# Swapping side chains in a minibinder against a toxin subunit

The target is the toxin subunit of a toxin-antitoxin system from Ignavibacteriota.

Target sequence: MSLTKEKILEELRNRKDILINEYDVKSISLAGSYATNKNNENSDIDFIVEFNKASYDSLFNLKNFLENLFTKRVDIIRLRPSIKKRSLDLIKKDMINV

Starting binder: MSEAEEFVEEFRRHAGRGRVSDDKLRTVLKMARQMEGFNEAIIRRISRVANNPKAFELLRELQ

Predicted starting complex, target first:
Amino acid sequence: MSLTKEKILEELRNRKDILINEYDVKSISLAGSYATNKNNENSDIDFIVEFNKASYDSLFNLKNFLENLFTKRVDIIRLRPSIKKRSLDLIKKDMINV
Amino acid sequence: MSEAEEFVEEFRRHAGRGRVSDDKLRTVLKMARQMEGFNEAIIRRISRVANNPKAFELLRELQ
Repeated sequence: MSLTKEKILEELRNRKDILINEYDVKSISLAGSYATNKNNENSDIDFIVEFNKASYDSLFNLKNFLENLFTKRVDIIRLRPSIKKRSLDLIKKDMINV
Repeated sequence: MSEAEEFVEEFRRHAGRGRVSDDKLRTVLKMARQMEGFNEAIIRRISRVANNPKAFELLRELQ
């Protein structure tokens, strides 16, 4: 399987309305080895996600949706509202927004 | 009720009657630890809901 950063970003862009409307996503960014082109066939796809309301359903349903979409294990890293703005800016430096 | 308490209650409603697998428990723990109010009592509740005693062990492995 030759899943790439560019393909992941394209698929997310194509599904942005679904992510917002059905999965309660406020923002989603690609992170980790796929974002830095250091992935291999065993790499999990890491996403940093801000939800309007994080819950068991929103987290688990999104994880399942993305795993089915990419046929890869997915790790959801939640951005919490309490994150200081400065810390958020540093985190965003190493991730790719969709 | 804290975010973590609401999360565990929601997990309880989705859990079946059987033992939750180690893989699913690991996923649940990864998600729960990102909720406000996550603590040792929450970990114990998750283990009881999952009918799986490995919650602390799996958390240590997640480091």

All structures and effects described here are computed rather than measured, and real binding may differ.

## Step 1: E3Q and E36Q

Glu3, in the binder's first helix, forms a salt bridge with target Arg78, while Glu36, in a binder loop, grazes target Arg80. Both become glutamine. The predicted effect on binding, relative to the starting design, is to reduce it.

The variant cannot be placed on the target with confidence. Removing negative charge beside these arginines is a plausible cause. The starting sequence remains the working design.

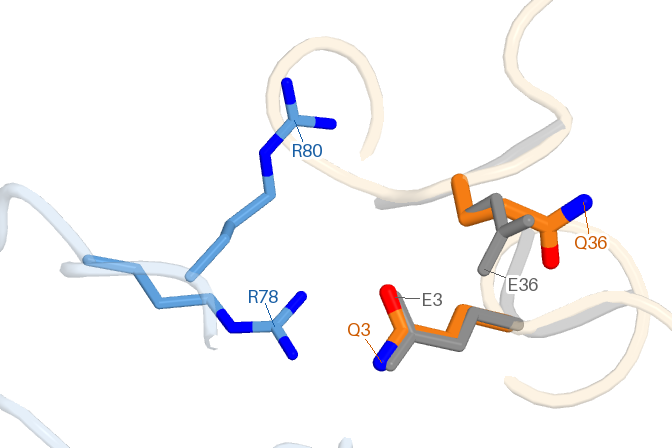
E3Q and E36Q laid onto the earlier pose near target Arg78 and Arg80, with old side chains gray, new ones orange and target residues blue. In every panel, a dashed line is a polar contact in that particular model; the text follows the consensus of the predictions, so the two can differ.

## Step 2: H14R and L59N

His14, in the binder's first helix, rests against target Tyr56 and hydrogen-bonds to target Asp57. The binder's Leu59, in its fourth helix, has no lasting contact with the target. With H14R and L59N, the binder is predicted to bind much more strongly.

Arg14 keeps the tyrosine contact and forms a salt bridge with Asp57, while Asn59 stays out of the interface. Arginine is more reliably charged than histidine, which makes it the likelier contributor, although the swaps are not tested separately. Both enter the working design.

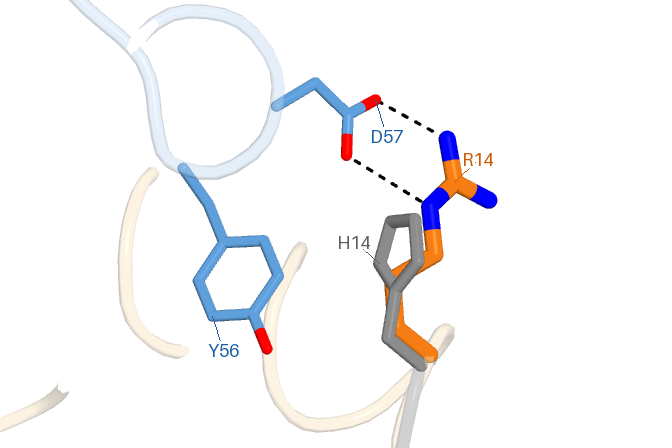
H14R beside target Tyr56 and Asp57.

## Step 3: F7V and V28W

Binder Phe7 lies against target Tyr56, and Val28, in the second helix, against target Phe60. F7V with V28W is expected to lower affinity sharply.

Val7 hardly reaches the tyrosine, and Trp28 finds no stable partner. The binder shifts, losing the salt bridge from its Glu6 to target Lys53, along with its Glu10 hydrogen bond and Thr27 contact with Phe60. Shrinking one side chain while enlarging the other probably spoils the fit around the target's aromatic rings. Neither swap is kept.

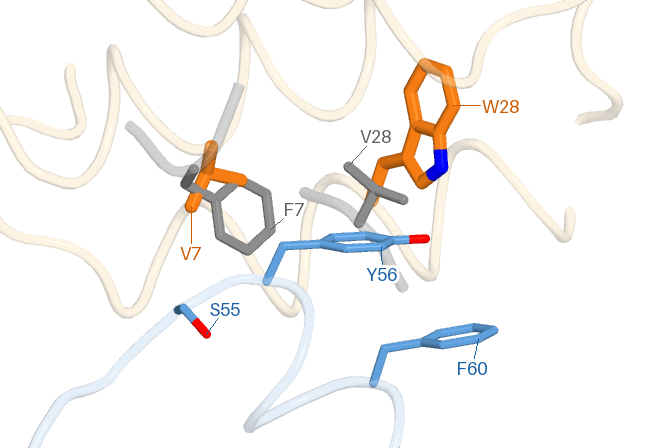
F7V and V28W with target Ser55, Tyr56 and Phe60.

## Step 4: M31V and Q34T

In the binder's second helix, Met31 nestles against target Leu59, Phe60 and Lys63. Gln34 lies along target Ile77 and Arg78 and hydrogen-bonds to the backbone at Ile76 and Arg78, while its own backbone bonds to Arg78 and Arg80. What M31V and Q34T are predicted to do to binding is weaken it.

The binder adopts another pose, with Val31 against target Ile48 and Ile91, and Thr34 at target Ser87, Leu90 and Ile91. These short, branched side chains probably lack the reach to hold the original site. The working design stands.

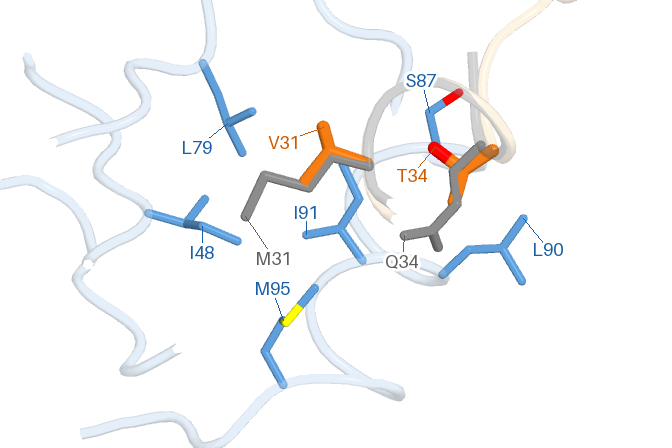
M31V and Q34T, with the old binder laid onto the new pose near target Ile48, Ser87, Leu90 and Ile91.

## Step 5: E10V and R33L

Binder Glu10 touches target Tyr56 and hydrogen-bonds to its backbone, but sits near the like charge of target Asp57. Binder Arg33 only brushes target Arg80. Given E10V and R33L, the binder is expected to bind far less strongly.

Val10 still touches Tyr56 but cannot make the hydrogen bond, and Leu33 has no steady partner. Binder Val28 and Met35 also lose contact with target Phe60 and Ala54, respectively. Relieving charge repulsion apparently does not make up for these losses, and both swaps are dropped.

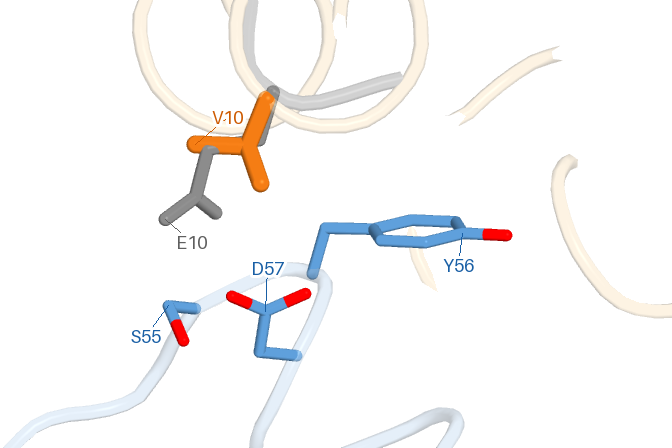
E10V beside target Ser55, Tyr56 and Asp57.

## Step 6: F11L and E36R

Binder Phe11 sits against target Tyr56. In the current working design, Glu36 makes a salt bridge with target Arg80 and a hydrogen bond with target Ser82. F11L with E36R is expected to cut affinity severely.

No reliable pose emerges. Arg36 would bring positive charge toward Arg80, and leucine lacks an aromatic face for Tyr56, so either swap could be responsible. Neither is carried forward.

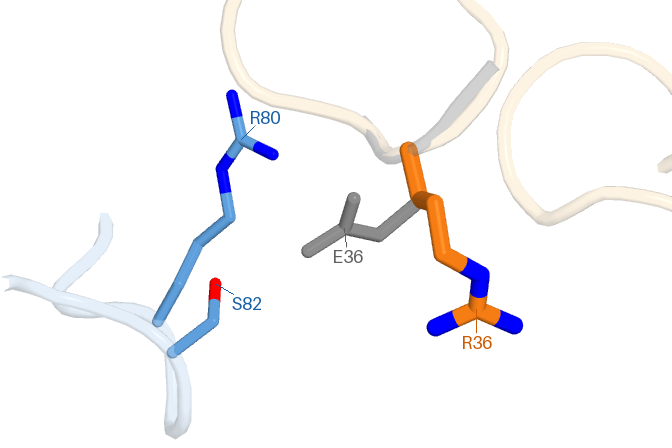
E36R laid onto the earlier pose near target Arg80 and Ser82.

## Step 7: Q34Y and E36V

Binder Gln34 hydrogen-bonds along the target strand from Ile76 to Arg78, and Glu36 engages target Arg80 and Ser82. The predicted effect of Q34Y and E36V is a large reduction in binding.

The binder's position becomes uncertain. Tyrosine cannot mimic an amide that both donates and accepts backbone hydrogen bonds, and valine offers Arg80 no charge, so the binder probably loses its hold on this edge. The working design is unchanged.

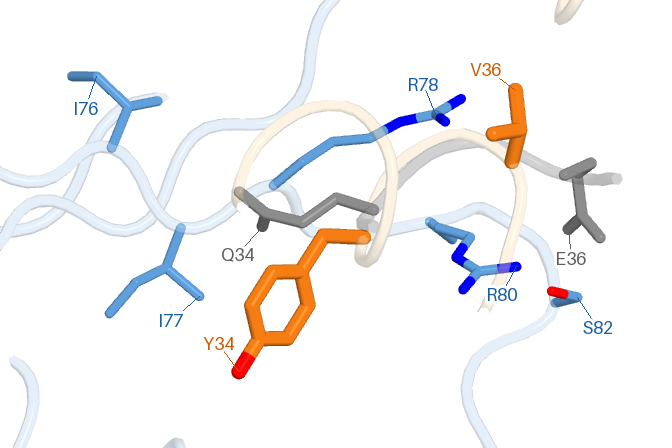
Q34Y and E36V laid onto the earlier pose near target Ile76, Ile77, Arg78, Arg80 and Ser82.

## Step 8: E3Q and V28T

Binder Glu3 pairs with target Arg78, and Val28 touches target Phe60. Edited by E3Q and V28T, the binder is predicted to bind much more weakly.

It docks differently, with Gln3 hydrogen-bonded to the backbone of target Ser82 and Thr28 making no consistent contact. Both swaps roughly preserve shape, which suggests that the lost charge, the added hydroxyl or both are to blame. They are set aside.

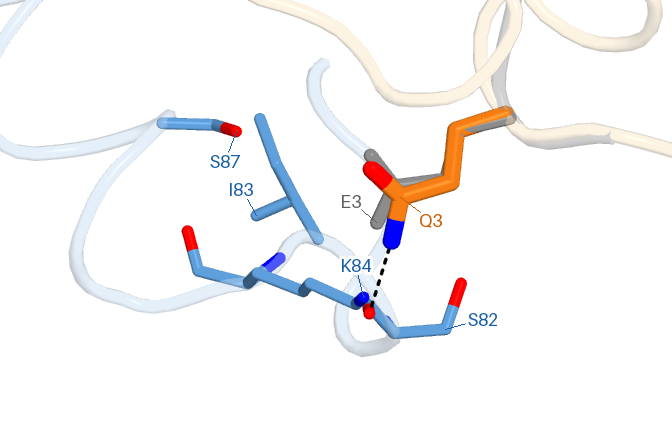
E3Q, with the old binder laid onto the new pose near target Ser82, Ile83, Lys84 and Ser87.

## Step 9: R14E and R33D

Binder Arg14 touches target Tyr56 and pairs with target Asp57, while Arg33 skims target Arg80. R14E with R33D is expected to lower affinity greatly.

The pose shifts, and neither acid keeps a target contact. Glu14 would face the negative Asp57, so repulsion is a likely factor, and Asp33 gains no salt bridge to Arg80 in return. The working design retains both arginines.

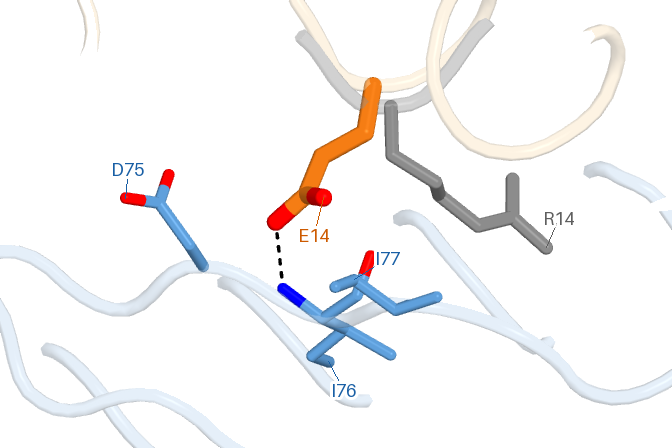
R14E, with the old binder laid onto the new pose and target Asp75, Ile76 and Ile77 drawn.

## Step 10: E3Q and M35R

Binder Glu3 bridges to target Arg78, and Met35, in the loop after the second helix, covers target Ala54, Ser55 and Leu59. What E3Q and M35R are expected to do to binding is reduce it substantially.

No dependable placement is found. Arg35 would put a charge on a largely nonpolar patch close to Arg78, just as that residue loses its acidic partner. Both swaps are discarded.

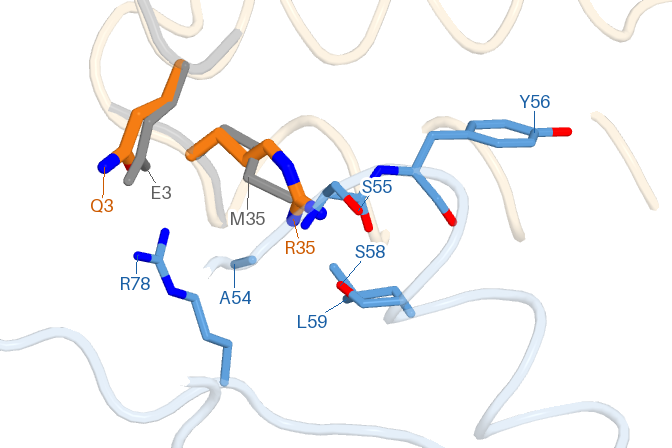
M35R and E3Q laid onto the earlier pose near target Ala54, Ser55, Leu59 and Arg78.

## Step 11: T27N and E36I

Thr27, in the binder's second helix, leans on target Phe60 and Lys63, while Glu36 reaches target Arg80 and Ser82. With T27N and E36I, the binder is predicted to bind far less tightly.

The model cannot settle on a pose. Asparagine offers Phe60 less nonpolar surface than threonine, and isoleucine cannot replace the polar bonds of Glu36. Either could matter, and neither is adopted.

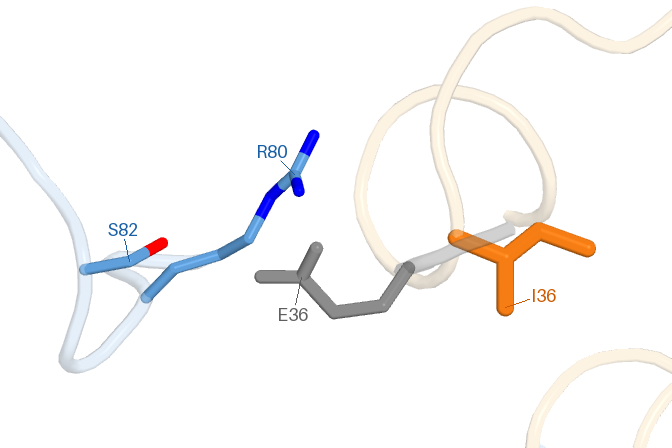
E36I laid onto the earlier pose near target Arg80 and Ser82.

## Step 12: F11M and T27Y

Binder Phe11 contacts target Tyr56, and Thr27 contacts target Phe60 and Lys63. F11M with T27Y is expected to lower affinity.

Met11 still meets Tyr56, and Tyr27 extends its reach to target Leu59, but the binder shifts. Its Glu3 trades Arg78 for Arg80, its Glu10 and Arg14 pick up target Ser55, and its Glu6 loses target Lys53. The bulky tyrosine may displace the binder, though the contacts give no clear cause. The working design stays as it is.

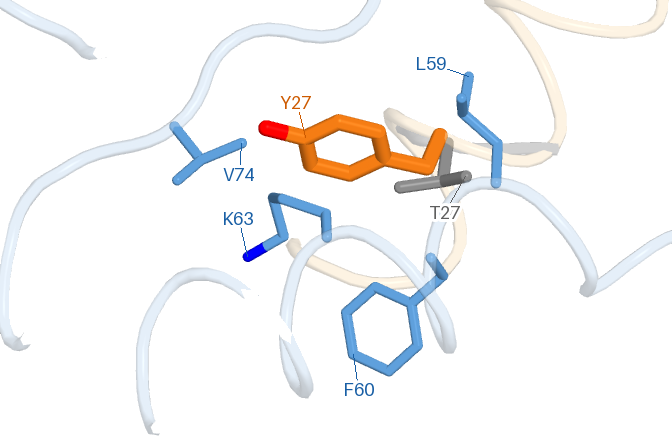
T27Y, with the old binder laid onto the new pose near target Leu59, Phe60 and Lys63.

## Step 13: M35F and N51G

Binder Met35 covers target Ala54, Ser55 and Leu59, while Asn51, in another loop, makes no regular target contact. The predicted effect of M35F and N51G on binding is to improve it.

Phe35 keeps the methionine's contacts and also reaches target Arg78. Its broad, rigid ring probably fills this patch better. Gly51 remains off the interface but could ease the loop's conformation, so the credit cannot be divided. Both swaps join the working design.

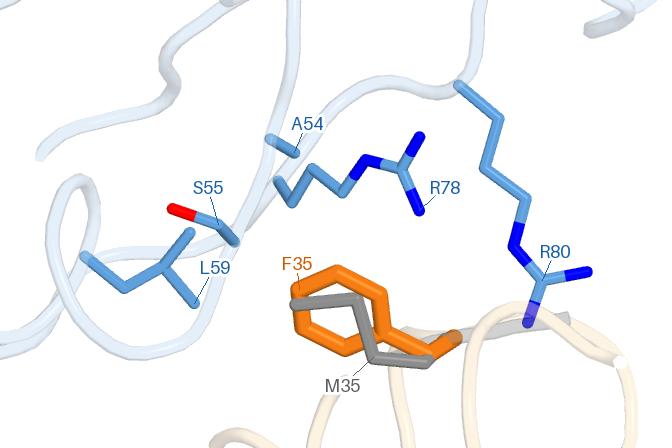
M35F among target Ala54, Ser55, Leu59 and Arg78.

## Step 14: F11W and R14H

Binder Phe11 and Arg14 both touch target Tyr56, and Arg14 also pairs with target Asp57. If the binder takes F11W and R14H, it is expected to bind much less strongly.

Both new residues still touch Tyr56, and binder Glu36 gains a hydrogen bond to target Ser82. However, His14 offers Asp57 only a hydrogen bond. The lost salt bridge fits the reading of step 2, although tryptophan's bulk may also contribute. Neither swap is retained.

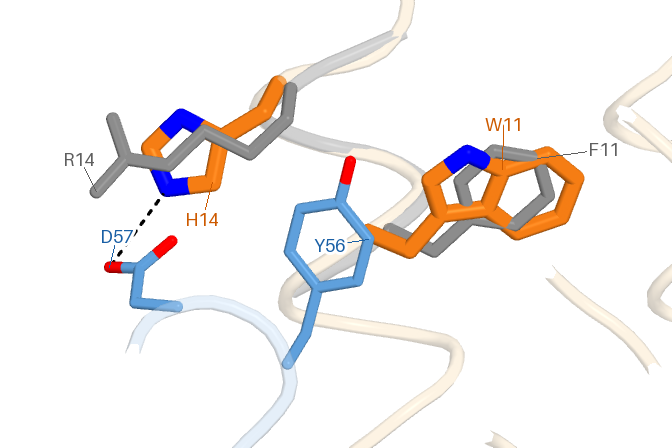
R14H and F11W beside target Tyr56 and Asp57.

## Step 15: F11V and R33L

Binder Phe11 rests on target Tyr56, and Arg33 makes glancing contact with target Arg80. F11V with R33L is expected to lower affinity steeply.

The new residues keep these contacts, but their neighbors rearrange. Binder Met31 leaves target Lys63 and meets Tyr56, Glu10 loses its backbone hydrogen bond, and Phe35 loses target Arg78. New contacts from binder Gln34 and Glu36 apparently do not compensate. Valine may leave a gap beside Tyr56, though R33L also features in the decline at step 5. Both swaps are left behind.

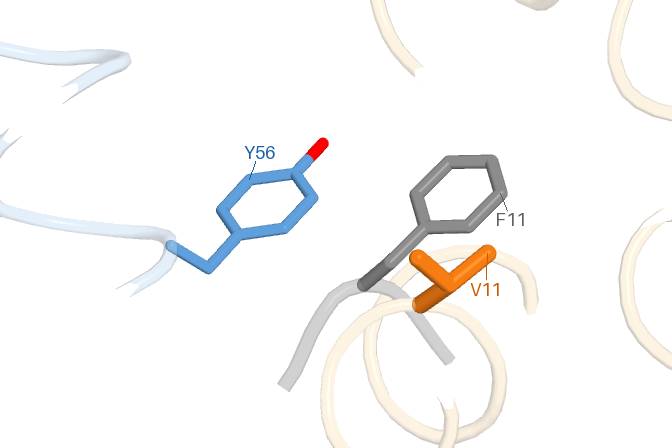
F11V beside target Tyr56.

## Step 16: E10R and E36D

Binder Glu10 touches target Tyr56 and bonds to its backbone, close to the negative Asp57. Binder Glu36 now only grazes target Arg80 and Ser82. What E10R and E36D are predicted to do to binding is strengthen it.

Arg10 gives up the Tyr56 contacts but forms a salt bridge with Asp57, turning repulsion into attraction, which valine could not do. The shorter Asp36 makes a salt bridge with Arg80 and a hydrogen bond with Ser82. Either swap may account for the gain, and both enter the working design.

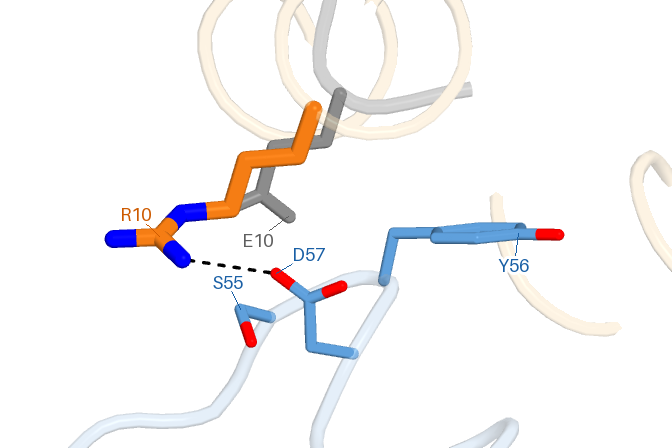
E10R beside target Ser55, Tyr56 and Asp57.

## Step 17: M31K and F35Y

Binder Met31 lies against target Leu59, Phe60 and Lys63, and Phe35 against target Ala54, Ser55, Leu59 and Arg78. With M31K and F35Y, the binder is predicted to bind far more weakly.

Its placement is no longer trustworthy. Lysine would carry a charge into a hydrophobic contact beside Lys63, and tyrosine's hydroxyl may be buried without a partner. Neither swap is kept.

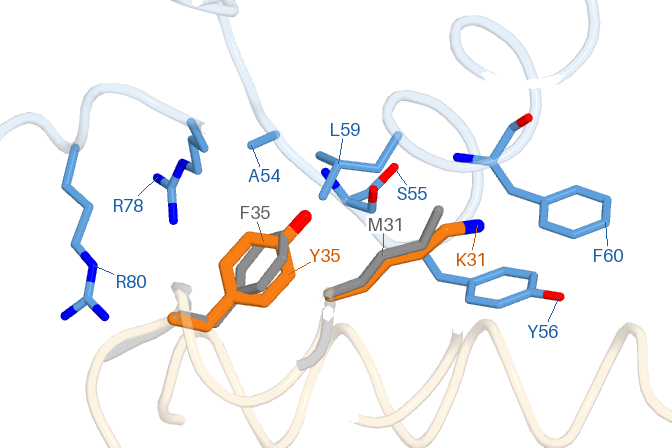
F35Y and M31K laid onto the earlier pose near target Ala54, Ser55, Leu59, Phe60 and Arg78.

## The resulting design

The best design carries E10R, H14R, M35F, E36D, N51G and L59N. Its interface is modeled with confidence, and it is predicted to bind much more strongly than the starting design.

Final binder: MSEAEEFVERFRRRAGRGRVSDDKLRTVLKMARQFDGFNEAIIRRISRVAGNPKAFELNRELQ

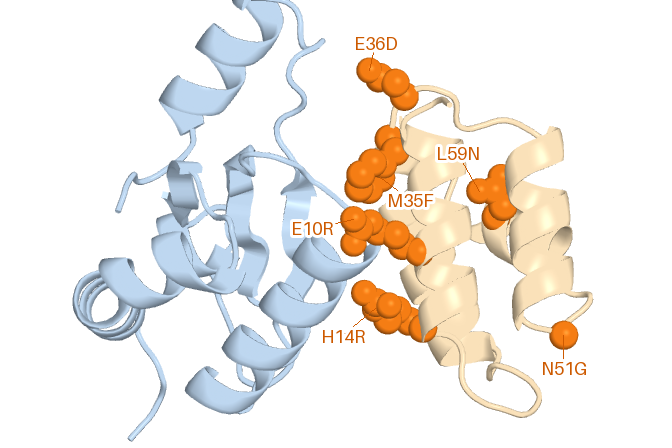
The whole final complex, with the target pale blue, the binder pale orange and the side chains that differ from the start as orange spheres.

## What this target wants from a binder

The predictions favor a close hydrophobic fit around target Tyr56, Leu59 and Phe60. Binder Phe7 and Phe11 flank the tyrosine, Met31 covers Leu59 and Phe60, and Phe35 fills the patch at Ala54, Ser55 and Leu59. Binder Lys24 and Thr27 border this core at target Phe60 and Lys63.

Around the core, they favor matched charges: arginines at binder positions 10 and 14 for target Asp57, Lys30 for target Asp75, Glu3 for target Arg78, and Asp36 for target Arg80 and Ser82. Binder Gln34 supplies an amide suited to the target backbone at Ile76 and Arg78.

Because every swap comes paired with another, the cautions for single positions are inferences. The predictions argue against removing the acids at binder positions 3 and 36, placing an acid opposite Asp57, or putting charge at positions 31 and 35. They also disfavor replacing Gln34 or resizing Phe7, Phe11, Thr27 and Val28, even when the replacement is hydrophobic.